Q: How does a small helical binder grip a site where exposed loop backbone and acidic side chains surround a modest hydrophobic patch? The target is a Streptomycetaceae phage tail assembly chaperone protein (E, or 41 or 14), possibly a single domain of it.

Target sequence: MGQRFTVEPLGQQEYLVRAESSTQIVESRLQLTKSDLDMLDVPAADERRVAEAAMEFLAERQPTLNLPDFIDLRDIAANYDDFADELRRRLTAA

Starting minibinder, 79 residues: SKRLKELEKEYLEIEKYFKIIKKVQKKVYLALKSGKVTEKDKKRFRREIRKALKILKKVPKALRPLYKHILKRYLREVS

A: It has to cover nonpolar surface while supplying partners for the polar groups it takes out of water. Binder helix 1 runs past target L65, N66, D69 and F70, while helix 3 lies against target P68 and the helix bearing D75 and N79. All structures and outcomes here come from computation, not measurement.

Q: Each candidate is compared with the best design so far, the reference. What about K26M/R73Q? Binder K26 rests on target F70, and R73 forms a salt bridge with target D75 beside the like-charged R74.

A: It ranks far worse. M26 still meets F70, but Q73 has no lasting contact. Losing the salt bridge probably costs more than relieving the repulsion gains, though the two mutations are not separated.

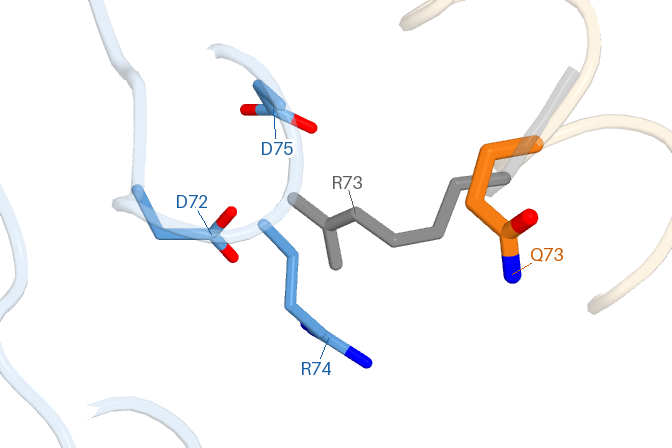
R73Q near target D72, R74 and D75, with the old side chain gray, the new one orange and target residues blue. Dashes in these pictures mark polar contacts in a single prediction; only those that persist from model to model count as bonds in the text.

Q: And P65S/I70L? Binder P65 only grazes target N79, while I70 lies against target P68 and D75.

A: This candidate ranks better and becomes the reference. S65 hydrogen-bonds to target Q62 and touches N66, while L70 keeps the same partners. A small hydroxyl plausibly suits these amides better than a proline ring, although either mutation could contribute.

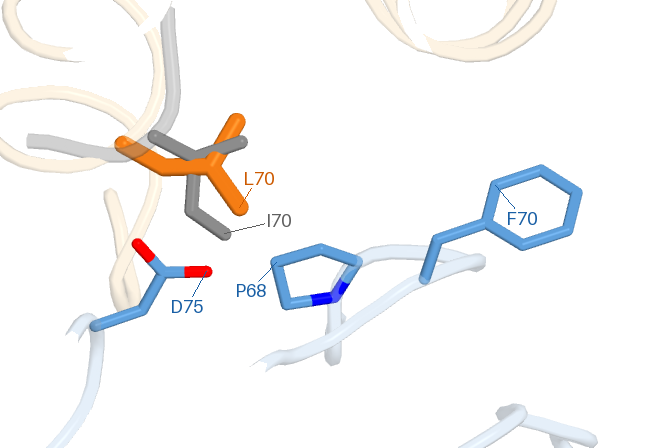
I70L beside target P68, F70 and D75.

Q: How does L66R/L70I fare? Binder L66 nestles among target L58, P68, I71, I76 and N79, and L70 touches target P68 and D75.

A: The pair ranks far worse. R66 hydrogen-bonds to the target L58 backbone and meets Q62 and P68, but leaves I71 and I76. Since binder I70 retains its contacts, the likely problem is a charge placed in a largely hydrophobic pocket.

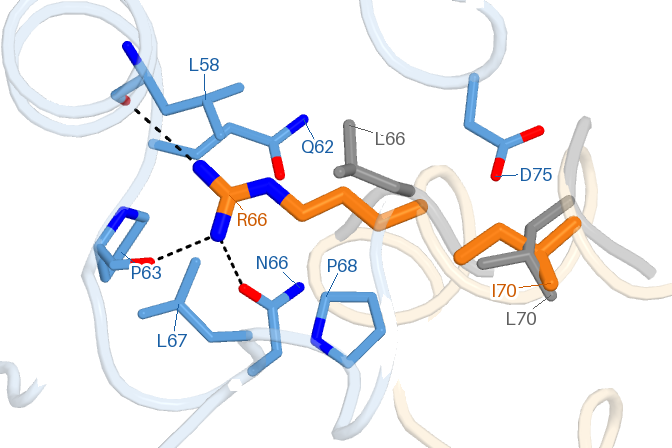
L66R/L70I with target L58, Q62, P68 and D75.

Q: What about Q25E/L66S/Y74F? Binder Q25 hydrogen-bonds to the backbone of target D69 and F70, L66 fills that pocket, and Y74 brushes target F70.

A: It ranks much worse. S66 bonds to target Q62 and touches P68, giving up the rest of the pocket. E25 keeps the backbone bonds but brings negative charge near target D69, and F74 has no stable partner. Lost packing and repulsion may both matter.

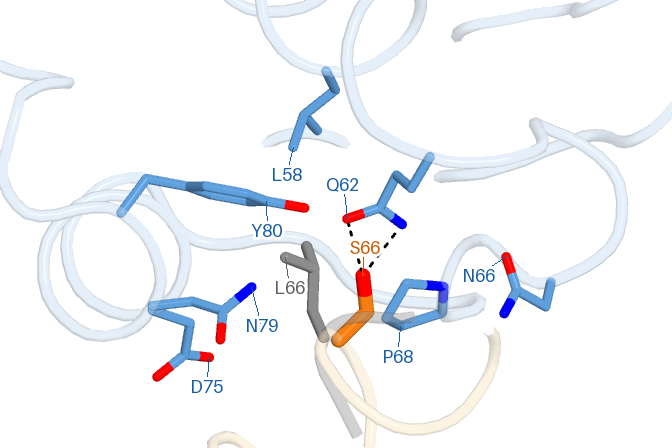
L66S among target L58, Q62, P68 and N79.

Q: And S65P/Y67F? Binder S65 contacts target Q62 and N66, and Y67 leans on target P68.

A: Together they rank far worse. F67 packs against target N66 and P68, but P65 only skims N79, and binder K22 loses its salt bridge to target D69. Removing the serine's hydrogen bond is a plausible cause, though the tyrosine hydroxyl may count too.

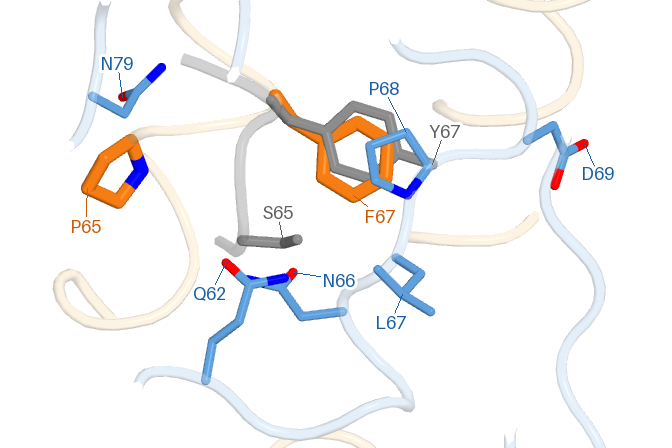
S65P/Y67F near target Q62, N66, P68 and N79.

Q: What happens with E8S/F18Y/Y67N? Binder E8 hydrogen-bonds to target S22 and touches L65, F18 meets target N66, and Y67 covers target P68.

A: The candidate ranks far worse. S8 loses touch with the target, Y18 stays on N66, and N67 exchanges P68 packing for a bond to the N66 backbone. That bond may be poor compensation for an aromatic ring against proline, but the loss at binder position 8 could matter as much.

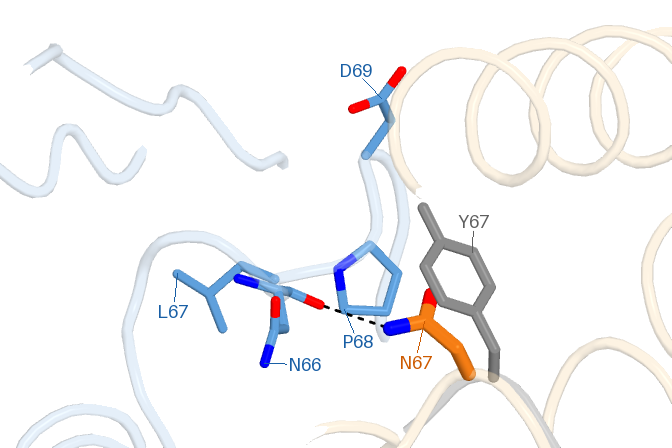
Y67N beside target N66, L67, P68 and D69.

Q: How about K26R/L71F? Binder K26 lies on target F70, and L71 has no steady target contact.

A: This ranks better, so both mutations join the reference. R26 keeps F70 and adds a salt bridge to target D69, while F71 still has no partner. Arginine's longer reach toward the acid is the likeliest explanation, though F71 might help within the binder.

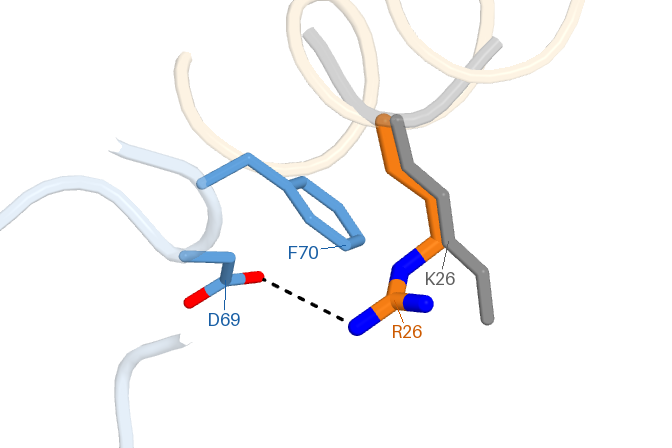
K26R with target D69 and F70.

Q: What of E6K/H69V? Binder E6 has no regular target partner, and H69 rests on target A78 and N79.

A: It ranks about the same, and the reference stays. V69 keeps those partners and adds target D75, binder Y29 gains a hydrogen bond to target E14, and K6 remains free. Histidine's ring appears dispensable here.

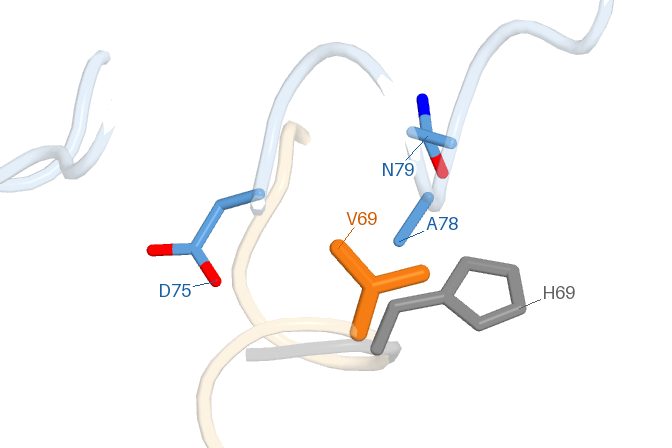
H69V against target D75, A78 and N79.

Q: And Y17E/H69V? Binder Y17 makes no lasting contact, while H69 again starts on target A78 and N79.

A: The ranking is essentially unchanged, so neither is kept. V69 again reaches target D75, and E17 finds no partner. An added contact need not bring a predicted gain.

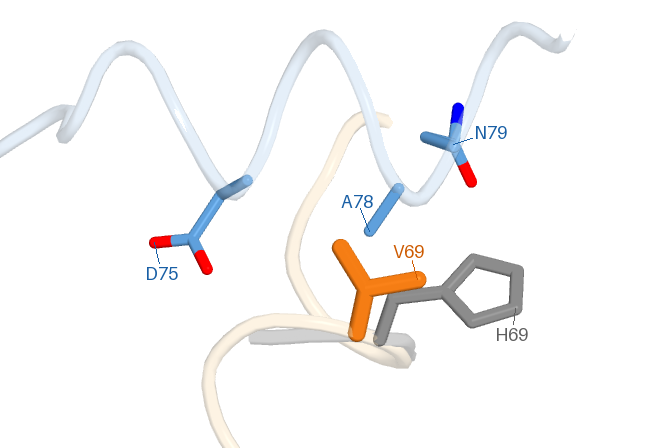
H69V beside target D75, A78 and N79.

Q: What about I14V/H69V/K72G? Of these binder residues, only H69 steadily touches the target, at A78 and N79.

A: It ranks far worse, with no reliable bound arrangement from which to read contacts. V69 is tolerated in the earlier candidates, so trimming I14 or putting flexible glycine in a helix might unsettle the binder, but that is conjecture.

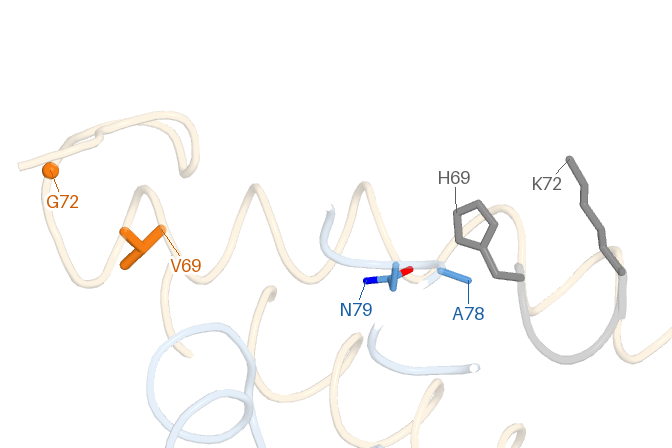
H69V/K72G near target A78 and N79, with the variant laid onto the earlier design's pose.

Q: And K27I/L70I/K72G? Neither binder lysine has a steady target partner, and L70 meets target P68 and D75.

A: This too ranks far worse, and its placement on the target is uncertain. It shares K72G with the previous candidate, but no contacts are available to explain the drop or single out a mutation.

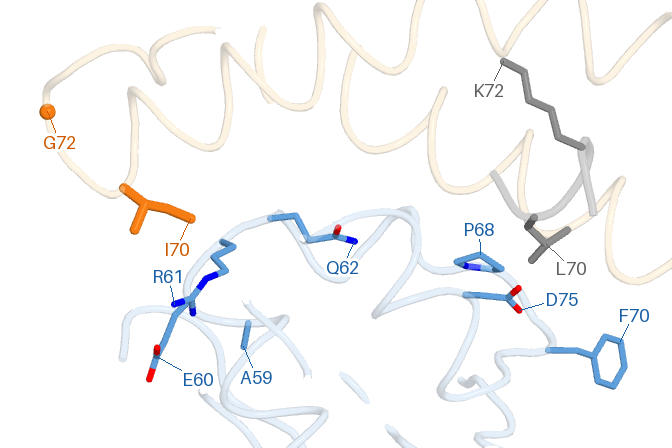
L70I/K72G overlaid on the earlier design's pose, with target Q62, P68, F70 and D75.

Q: How does K27I/H69V do? Binder K27 lacks a regular contact, and H69 sits on target A78 and N79.

A: Again it ranks far worse, without a dependable pose. Suspicion falls on K27I, present in both of these candidates. A lysine outside the interface might support the fold or charge balance, though it is never changed alone.

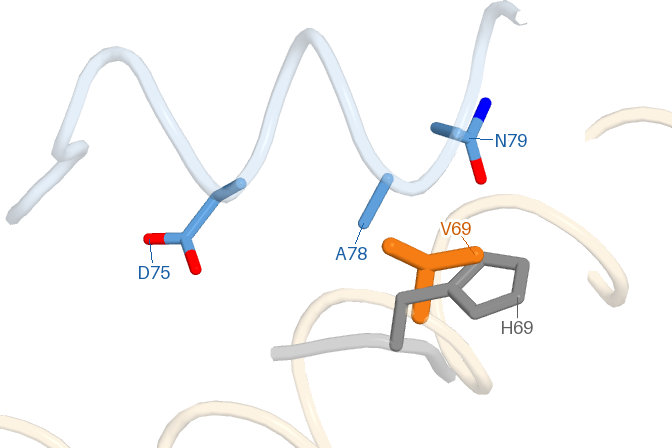
H69V placed on the earlier design's pose, near target D75, A78 and N79.

Q: What about Q25I/S65L/H69L? Binder Q25 bonds to the target backbone at D69 and F70, S65 bonds to target Q62 and the N66 backbone, and H69 touches target A78 and N79.

A: The trio ranks much worse, and no binding mode is predicted with confidence. Isoleucine and leucine side chains cannot hydrogen-bond, so they would probably leave polar groups on the target loop unsatisfied.

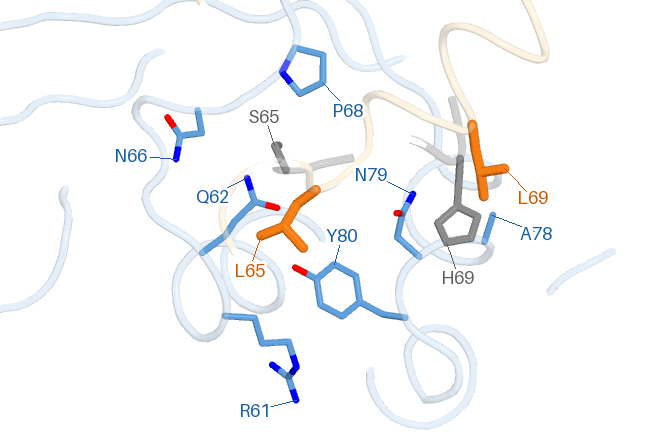
S65L/H69L with target Q62, N66, A78 and N79.

Q: And L70I/K72G? Binder L70 contacts target P68 and D75, while K72 has no steady partner.

A: It ranks about level with the reference, which stays. I70 keeps the same packing and G72 makes no contact. Both are tolerated here, which suggests that the earlier drops involving K72G depend on I14V and K27I, or on the combinations.

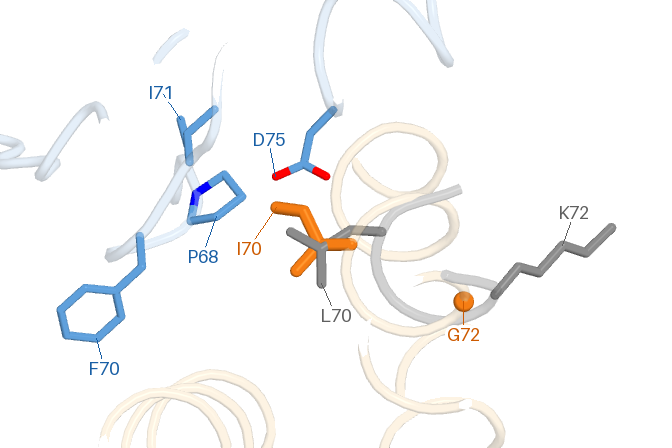
L70I/K72G near target P68, F70, I71 and D75.

Q: What does E15K/L70I do? Binder E15 has no lasting contact, and L70 sits on target P68 and D75.

A: The ranking hardly moves, and neither is carried forward. K15 stays unengaged and I70 covers the same residues, so that patch seems to accept either branched hydrophobic side chain.

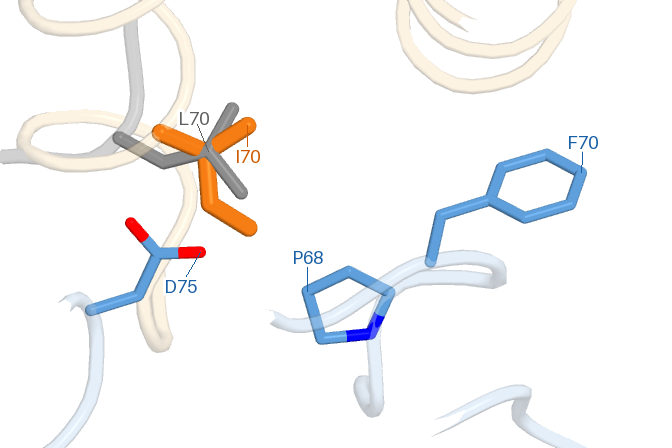
L70I against target P68, F70 and D75.

Q: How about Q25Y/Y74R? Binder Q25 bonds to the backbone of target D69 and F70, and Y74 lightly touches that F70.

A: This ranks far worse. Y25 merely grazes F70, the new binder R74 has no stable partner, and binder K22 loses its salt bridge to D69. Tyrosine probably cannot fit where glutamine's slim amide meets the backbone, though Y74R may contribute.

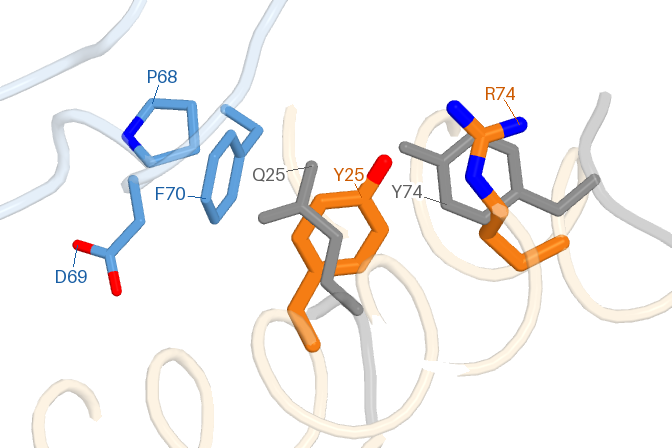
Q25Y/Y74R near target P68, D69 and F70.

Q: And L63I/R64H? The backbone of binder L63 hydrogen-bonds to target N66, which R64 only brushes.

A: It ranks worse. I63 preserves the bond and H64 still skims N66, but binder F18 and S65 stop packing against that asparagine. A small shift in local fit may be responsible, and the contacts do not show which mutation causes it.

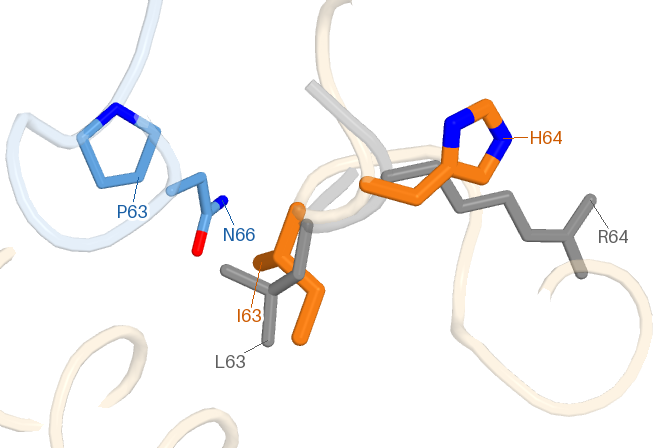
L63I/R64H beside target P63 and N66.

Q: What about A62P/H69V/L70I? Binder A62 has no steady contact, H69 meets target A78 and N79, and L70 meets target P68 and D75.

A: It ranks better and becomes the reference. P62 grazes target N66, V69 adds D75, and I70 keeps its partners. Farther away, binder L4 gains target R61 and binder L12 gains target L65. Since H69V and L70I bring no gain in earlier candidates, proline may be helping by stiffening the start of helix 3, although it is not tested alone.

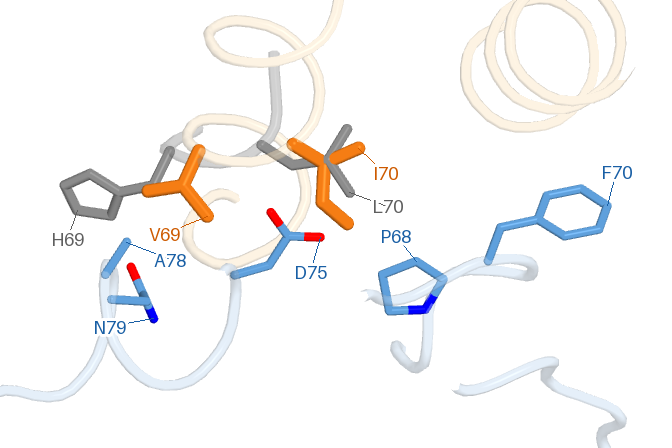
H69V/L70I with target P68, D75, A78 and N79.

Q: And L66M/K72E? Binder L66 now touches target L58, P68, I76 and N79, while K72 has no regular partner.

A: The two designs rank about equally, so the reference stands. M66 packs against target D75, I76, N79 and Y80, and E72 stays free. Methionine's flexible nonpolar chain seems to trade one side of the pocket for the other.

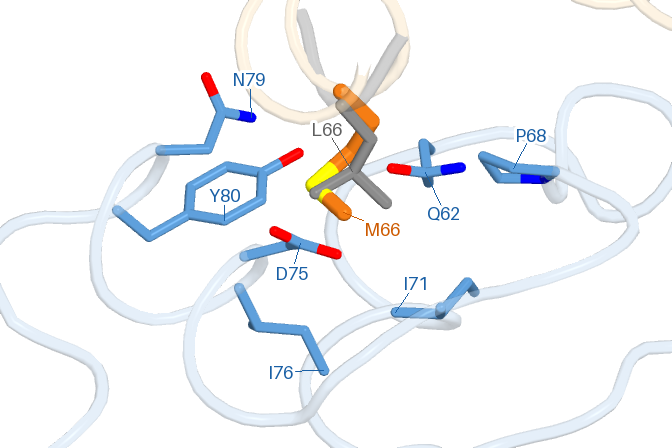
L66M among target P68, D75, I76, N79 and Y80.

Q: Which design is best overall?

A: The one carrying K26R/A62P/P65S/H69V/L71F, with binder position 70 back at its original isoleucine. It ranks far better than the start, and its interface is predicted with confidence.

Final sequence: SKRLKELEKEYLEIEKYFKIIKKVQRKVYLALKSGKVTEKDKKRFRREIRKALKILKKVPKPLRSLYKVIFKRYLREVS

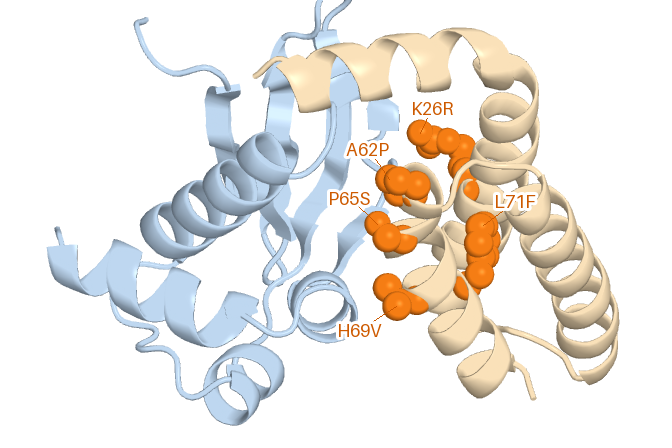
The whole final complex, with the target pale blue, the binder pale orange and side chains that differ from the start as orange spheres.

Q: What does this target want from a binder?

A: On binder helix 3, the predictions favor a nonpolar center: leucine or methionine at 66 for the pocket around target I76, tyrosine at 67 on target P68, and isoleucine or leucine at 70. At the edges, they favor serine at binder 65, which hydrogen-bonds to target N79 in the final model, and arginine at binder 73 opposite target D75. Binder 69 accepts histidine or valine, and proline at 62 may help.

On helix 1, they favor glutamine at 25 against the target loop backbone, with K22 and R26 pairing with target D69. Binder Y29 covers target F70 and joins binder K33 at target E14. Binder E8 and Y11 hydrogen-bond to target S22 and the L65 backbone, respectively, though none of these contacts is tested alone.

The predictions disfavor candidates with a charged or small polar residue at binder 66, replacements for Q25 or Y67, or loss of the polar contacts from S65 or R73. Because the mutations come in groups, each of these is an inference. K27I and I14V also call for caution, since a residue with no target contact is not necessarily free to change.